Researcher: The target is a TfoX N-terminal domain-containing protein from Alphaproteobacteria.

Target sequence: MPRPSKSNPALEASIALARELFAGLGDIQVRKMFGGAGVYYSGRMFALIADTEIYLKADRHNQADFDAHDCPYFHYDKGSGEVMTMSYRAMPLIGLDDPEEALHWARRGIAAAQRAKP

Starting binder: MLEILKKIFENFGIKLDKEEIEFAFAWLKKKDPKLLKEVLKEFEEDGKLSSKNRKEFKALIDEYQ

Modelled complex:
Amino acid sequence: MPRPSKSNPALEASIALARELFAGLGDIQVRKMFGGAGVYYSGRMFALIADTEIYLKADRHNQADFDAHDCPYFHYDKGSGEVMTMSYRAMPLIGLDDPEEALHWARRGIAAAQRAKP
Amino acid sequence: MLEILKKIFENFGIKLDKEEIEFAFAWLKKKDPKLLKEVLKEFEEDGKLSSKNRKEFKALIDEYQ
Repeated sequence: MPRPSKSNPALEASIALARELFAGLGDIQVRKMFGGAGVYYSGRMFALIADTEIYLKADRHNQADFDAHDCPYFHYDKGSGEVMTMSYRAMPLIGLDDPEEALHWARRGIAAAQRAKP
Repeated sequence: MLEILKKIFENFGIKLDKEEIEFAFAWLKKKDPKLLKEVLKEFEEDGKLSSKNRKEFKALIDEYQ
């Protein structure tokens, strides 16, 4: 008897949306983790799916683009003062409604991922 | 801190890359920050988890994998 699989329809819908929006990039890999998913291009995570939202990797070089659209950060709590910064910001609404915009925003996230040191 | 968490996951047979461990940390902070702080401190000091904390941490991560 196989173990029952835990179903998360909201996550699956968010993954399907991300695959649809990012189809023009070519090969992406989606890896489920801890109730969310990471989206990878060329072995580097450039997008994060959490709480039914798609977040894109941000850094000091693409920050202004996200600021112009008031894109919130993925929420994280600082611990005892030594906290790794996870810099992911919500994809703006225009990217969710327009596949060409989605690709432009994805490429900004990919560039940030490529600039980040492994 | 993230290096300790990575070692804790490896102790459970779970290998996470850099981005995955950062996400796991953020997720754990939202779900059970007290347990997270406790297991990090215990593993740093002792190199292992107590039976109680090992059981509680495994139950938490199994629920969401």

Modeller: Every structure and binding outcome here is computed rather than measured.

Researcher: The first trial gives the binder arginine in place of Phe23 and glutamine in place of Tyr64. What happens?

Modeller: Phe23 sits in a hydrophobic target patch including Met33, Phe34, Leu48, Phe74 and Met86, while Tyr64 contacts Phe34 and hydrogen-bonds to it, backbone to backbone. The variant ranks worse and cannot be placed reliably. Burying arginine's charge is a plausible cause, though neither replacement is isolated.

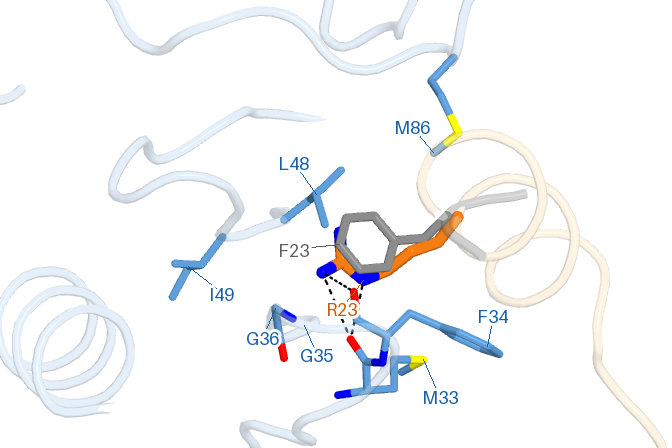
Arginine (orange) in place of binder Phe23 (gray), with target residues including Met33, Phe34 and Leu48 (blue). Only one of the repeated predictions is pictured each time, with dashes for its possible hydrogen bonds; the discussion ignores those that don't recur across predictions.

Researcher: What about glutamate in place of Leu2 and lysine in place of Glu63?

Modeller: Leu2 has no regular target contact, and Glu63 makes a backbone hydrogen bond with target Lys6. Predicted binding is about unchanged, so the start remains the working design. Neither new residue keeps a contact, suggesting that bond is dispensable.

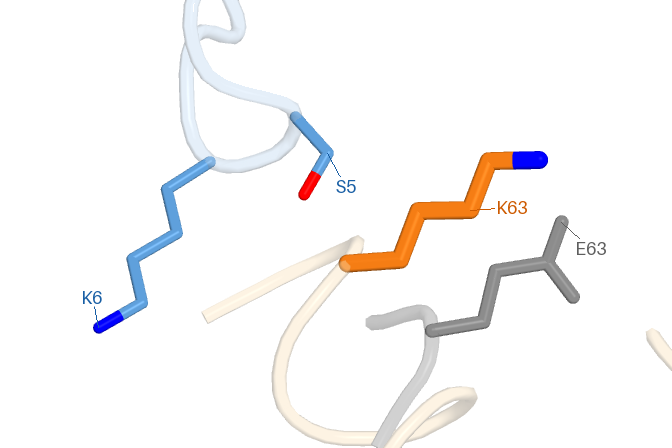
Lysine in place of binder Glu63, with target Ser5 and Lys6.

Researcher: And aspartate in place of Phe9, tyrosine in place of Lys18 and leucine in place of Phe23?

Modeller: Phe9 touches target Phe34, Lys18 has no steady partner, and Phe23 fills the hydrophobic patch. This is a poorer predicted binder, with an uncertain position on the target. Losing either aromatic ring could be responsible.

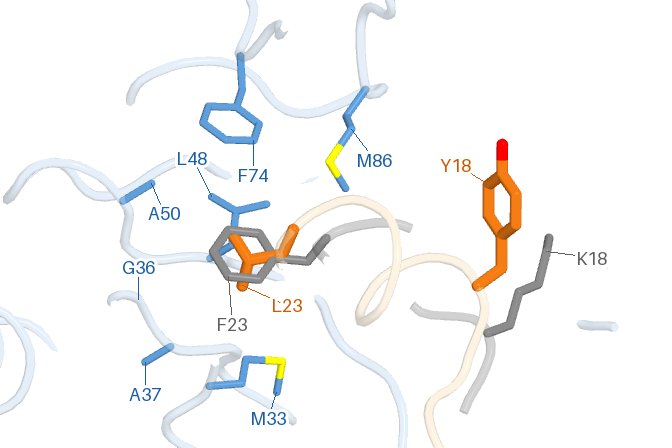
Leucine and tyrosine in place of binder Phe23 and Lys18, with target Met33, Leu48 and Phe74.

Researcher: How does tyrosine in place of Trp27 fare?

Modeller: Trp27, in helix 2, lies against target Phe34 and hydrogen-bonds to its backbone. The trial ranks about level and is not kept. Tyrosine loses the bond but touches target Phe34 and Gly35, so aromatic packing may suffice here.

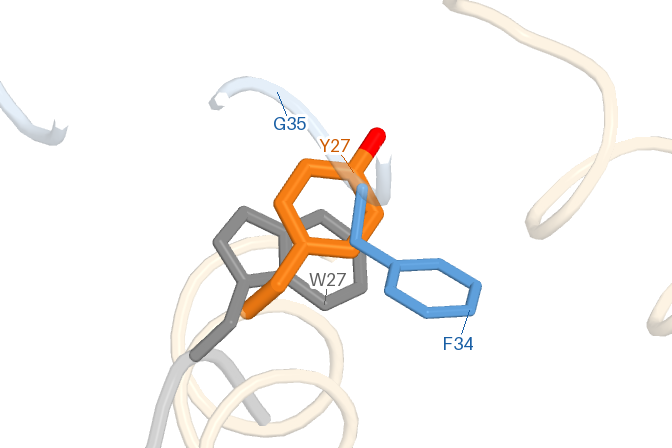
Tyrosine in place of binder Trp27, with target Phe34 and Gly35.

Researcher: What of tryptophan in place of Glu19 and methionine in place of Ala24?

Modeller: Glu19 forms a salt bridge with target Lys57 and a hydrogen bond with Tyr88; Ala24 touches target Phe34. The pair is predicted to impair binding, and no dependable arrangement emerges. Lost charge pairing or crowding at position 24 might explain it.

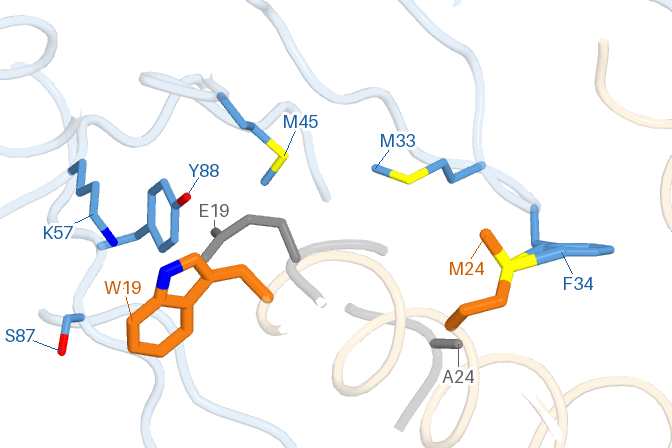
Tryptophan and methionine in place of binder Glu19 and Ala24, with target Phe34, Lys57 and Tyr88.

Researcher: Next come arginine in place of Lys18, leucine in place of Glu22 and isoleucine in place of Lys29.

Modeller: Lys18 lacks a steady contact, Glu22 meets target Met86, and Lys29 meets target Asp77 and Gly79. The variant ranks about the same and is set aside. Arg18 stays unengaged, Leu22 only grazes Met86, and Ile29 rests on target Tyr76 and Lys78. Gains and losses may cancel.

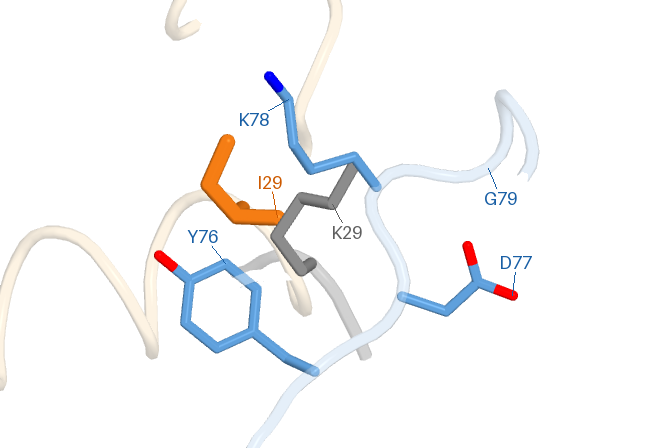
Isoleucine in place of binder Lys29, with target Tyr76 through Gly79.

Researcher: And glycine in place of Ala24?

Modeller: Ala24 sits in helix 2 against target Phe34. The replacement ranks better and enters the working design. Gly24 hardly reaches Phe34, and binder Tyr64 and Gln65 stop packing there, while binder Glu22 gains packing and a hydrogen bond with target Tyr76. Removing the methyl group may let the helix settle differently.

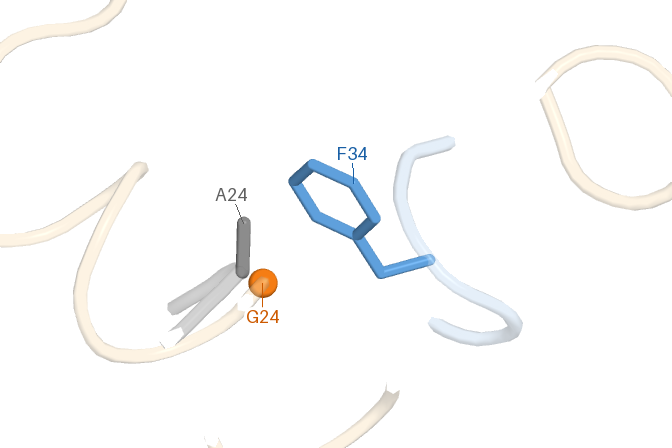
Glycine in place of binder Ala24, with target Phe34.

Researcher: What does valine in place of Leu16 do?

Modeller: Leu16, in the loop before helix 2, contacts target Phe34. Valine is predicted to impair binding. It loses that contact, probably through shorter reach. Binder Asp17 and Glu19 gain contacts with target Tyr40 and Met45, but binder Glu22 and Phe25 lose target Tyr76 and Lys78, respectively.

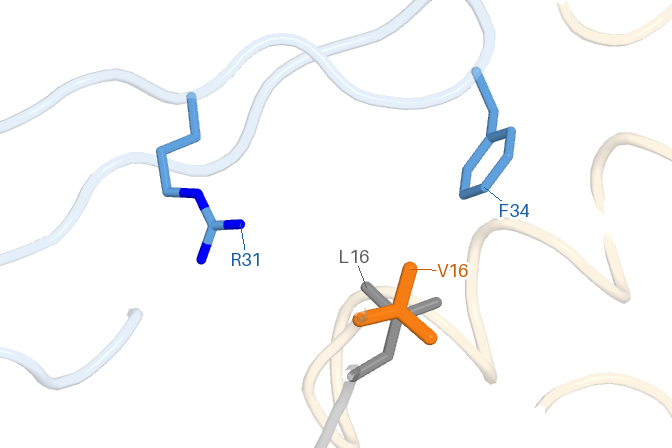
Valine in place of binder Leu16, with target Arg31 and Phe34.

Researcher: And tryptophan in place of Glu22?

Modeller: Glu22 now hydrogen-bonds to target Tyr76 and lies against it and Met86. The result is a poorer predicted binder. Tryptophan touches target Met84 and Met86, packing that apparently cannot make up for losing Tyr76.

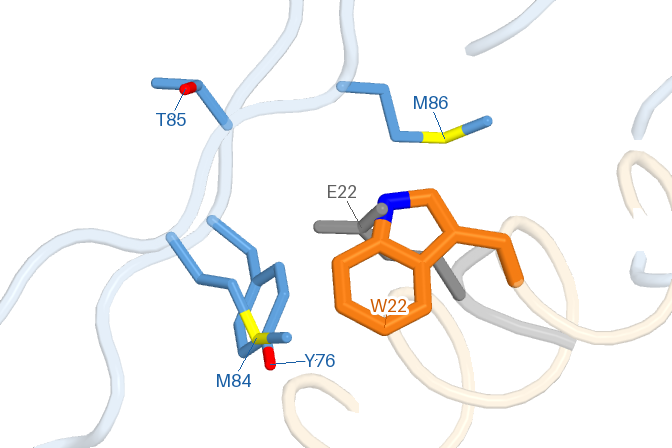
Tryptophan in place of binder Glu22, with target Tyr76, Met84 and Met86.

Researcher: How about valine in place of Phe25?

Modeller: Phe25 reaches from helix 2 to target Tyr76 and Lys78. This trial ranks worse. Valine only brushes Tyr76, and binder Glu22 loses its hold there too, so the larger ring may support its neighbour's interaction.

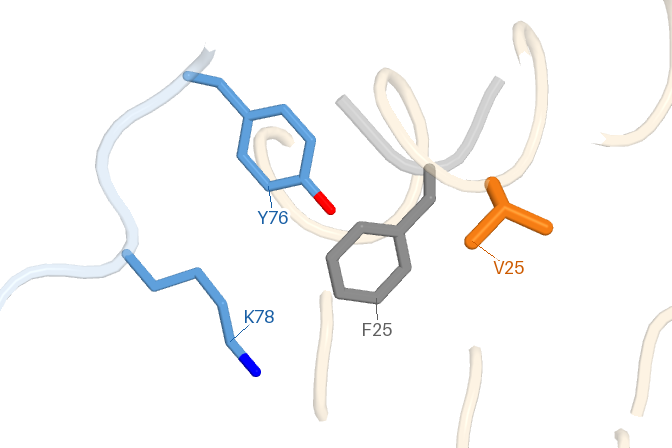
Valine in place of binder Phe25, with target Tyr76 and Lys78.

Researcher: What follows from leucine in place of Lys29 and histidine in place of Lys37?

Modeller: Lys29 now touches target Lys78, while Lys37, in helix 3, has no regular contact. This is a far better predicted binder, and both replacements carry forward. Leu29 meets target Tyr76 and Lys78, although binder Phe25 loses Lys78. His37 stays unengaged. Leucine's nonpolar fit against the tyrosine ring is the likelier cause, but is not isolated.

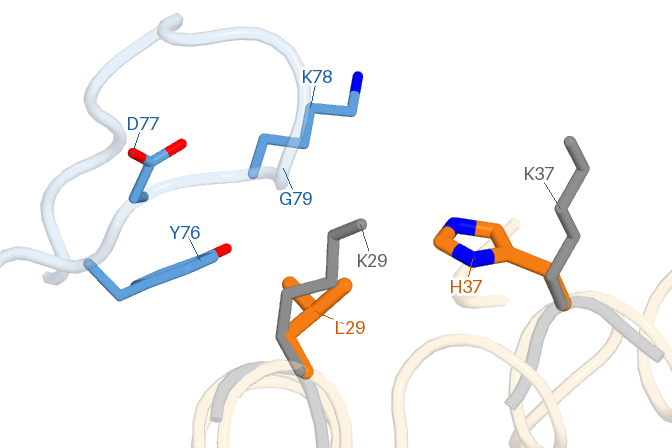
Leucine and histidine in place of binder Lys29 and Lys37, with target Tyr76 through Gly79.

Researcher: And aspartate in place of Met1?

Modeller: Met1, at the binder's amino terminus, has no consistent target contact. The variant ranks far worse and has no trustworthy placement. The contacts do not explain this.

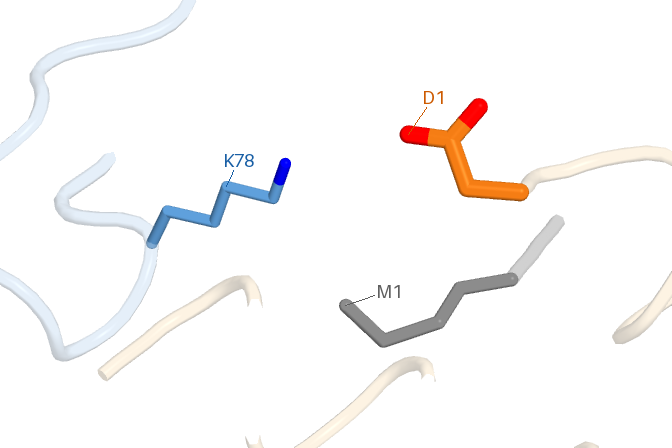
Aspartate in place of binder Met1, overlaid on the earlier design's pose, with target Lys78.

Researcher: What about tyrosine in place of Phe23 and valine in place of Leu29?

Modeller: Phe23 occupies the hydrophobic patch, and Leu29 touches target Tyr76 and Lys78. Together the replacements are predicted to impair binding. Tyr23 keeps the patch and adds a hydrogen bond to target Phe34's backbone, and contacts appear with target Tyr40 and Met45. However, binder Val29 and Glu22 both lose Tyr76, which may outweigh those gains.

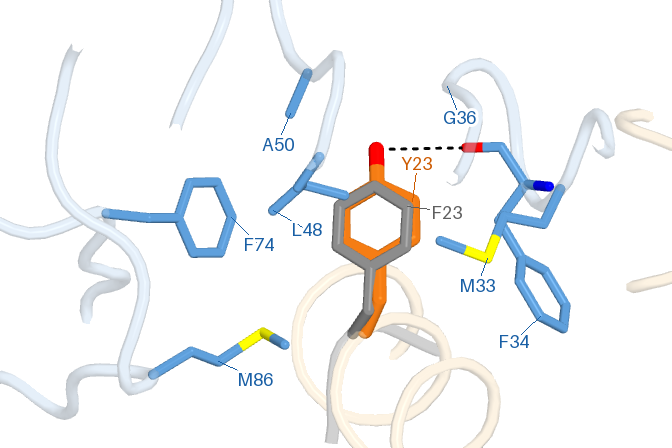
Tyrosine in place of binder Phe23, with target Met33, Phe34 and Phe74.

Researcher: Next are aspartate in place of Glu19, methionine in place of Phe23 and arginine in place of Tyr64.

Modeller: Glu19 pairs with target Lys57 and Tyr88, Phe23 fills the patch, and Tyr64 now skims target Lys32 and Gly35. The combination ranks better and becomes the working design. Asp19 keeps both partners, Met23 contacts target Met33, Met45, Leu48 and Met86, and Arg64 restores packing and the backbone bond with target Phe34. Binder Ala26 loses target Phe74, and Trp27 its hydrogen bond. Methionine's flexibility or the renewed helix 4 contact may help, but their effects cannot be separated.

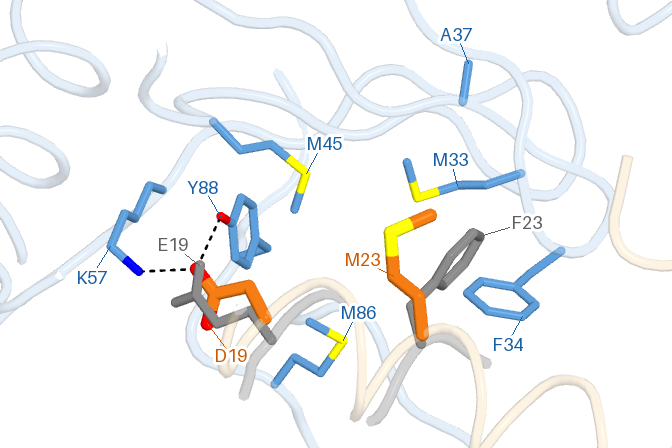
Methionine and aspartate in place of binder Phe23 and Glu19, with target Met33, Met45, Lys57 and Tyr88.

Researcher: How does aspartate in place of Met1 fare in this working design?

Modeller: Here Met1 lies against target Lys78. The variant is a far poorer predicted binder, with no reliable docking. Lost packing might contribute, but cannot explain the earlier drop, when that contact was absent.

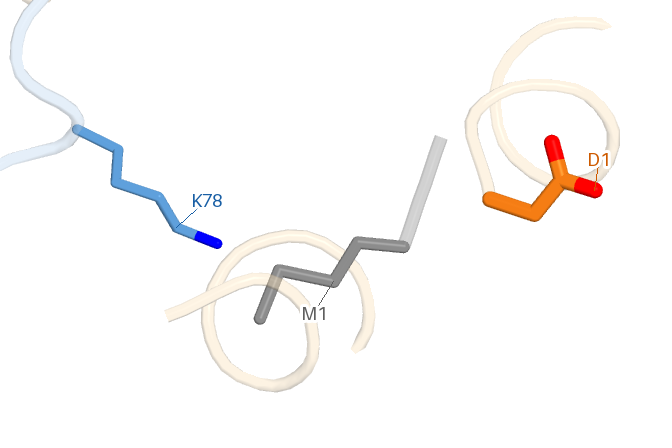
Aspartate in place of binder Met1, with target Lys78.

Researcher: And tyrosine in place of Met23 with valine in place of Trp27?

Modeller: Met23 sits among the target's methionines and Leu48, and Trp27 against target Phe34. The pair ranks worse. Tyr23 takes up phenylalanine's former contacts without target Met45, Val27 still touches Phe34, and binder Ala26 regains target Phe74. A rigid ring at 23 or less surface at 27 could be the cost.

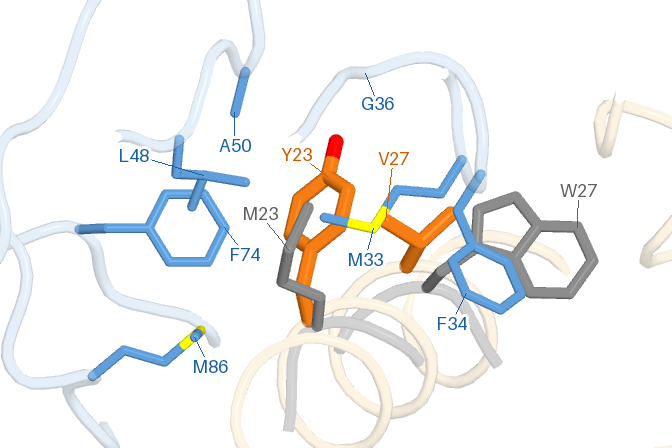
Tyrosine and valine in place of binder Met23 and Trp27, with target Met33, Phe34 and Phe74.

Researcher: What does phenylalanine in place of Leu29 do?

Modeller: Leu29 rests on target Tyr76 and Lys78. The replacement is predicted to impair binding. Phenylalanine keeps both partners and binder Ala26 gains target Phe74, so the contacts give no clear reason. Leucine's shape may simply fit more closely.

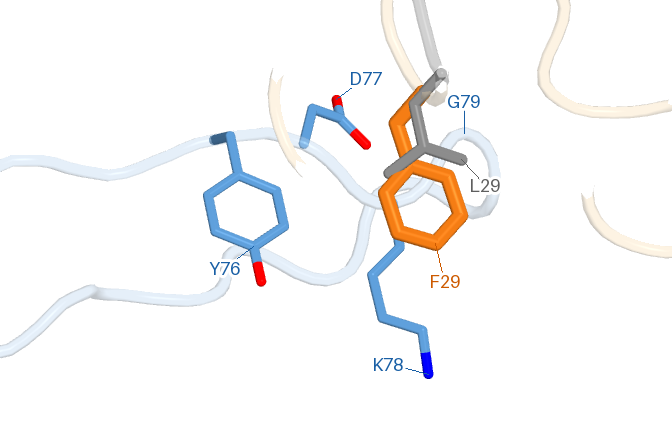
Phenylalanine in place of binder Leu29, with target Tyr76 through Gly79.

Researcher: And lysine in place of Glu10, glutamine in place of Ala26 and asparagine in place of Gln65?

Modeller: Glu10 has no steady partner, Ala26 touches target Tyr76, and Gln65 grazes target Lys32. This trial ranks worse. Lys10 stays unengaged, Asn65 makes only glancing contacts, and Gln26 meets target Phe74. Binder Met23 adds target Gly36 and Ala37, while Glu22 trades target Tyr76 and Met86 for a hydrogen bond to Ser87. Extra bulk at 26 may push the helix off Tyr76.

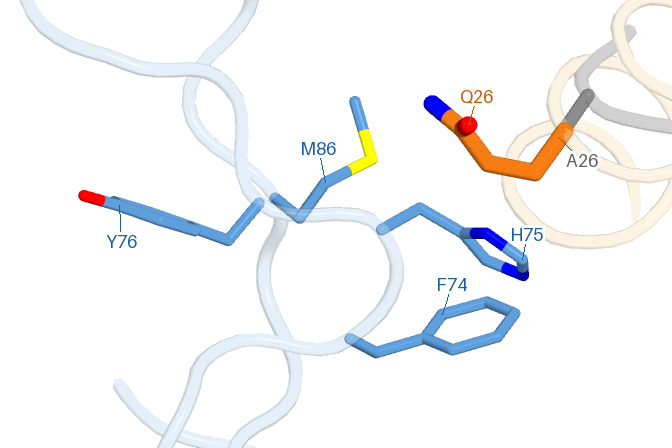
Glutamine in place of binder Ala26, with target Phe74, Tyr76 and Met86.

Researcher: Which design is best overall?

Modeller: The one carrying Asp19, Met23, Gly24, Leu29, His37 and Arg64. It ranks far better than the start, and its interface is confidently predicted.

Its sequence: MLEILKKIFENFGIKLDKDEIEMGFAWLLKKDPKLLHEVLKEFEEDGKLSSKNRKEFKALIDERQ

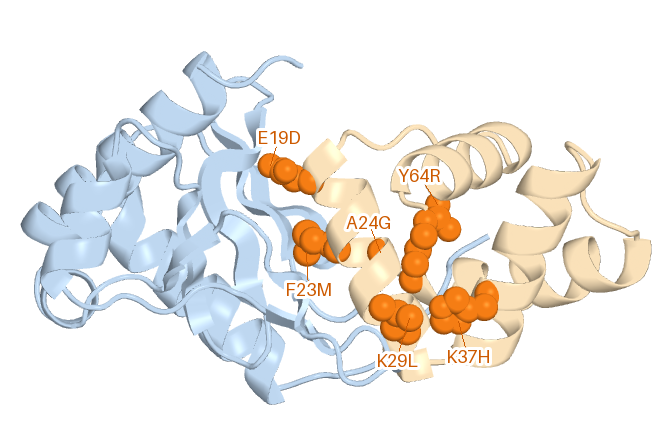
The final complex, with the target pale blue, the binder pale orange and side chains differing from the start as orange spheres.

Researcher: What does this target want from a binder?

Modeller: The predictions favor an interface carried by helix 2, with acidic side chains around a nonpolar centre. Binder Asp19 pairs with target Lys57 and Tyr88, Glu20 with target Arg31 and Tyr40, and Glu22 with target Tyr76. Binder position 23 suits a hydrophobic residue, methionine in the best combination, with tiny glycine beside it at 24.

They also favor enclosing two target rings: Tyr76 with binder Phe25, a small Ala26 and Leu29, and Phe34 with binder Phe9, Leu16, an aromatic at 27 and Arg64, which adds a backbone bond.

They disfavor valine at binder positions 16 or 25, tryptophan at 22, phenylalanine at 29 and especially aspartate at 1. Arginine or tyrosine at 23 and losing the acid at 19 also look unfavorable, though that evidence comes only from combined replacements.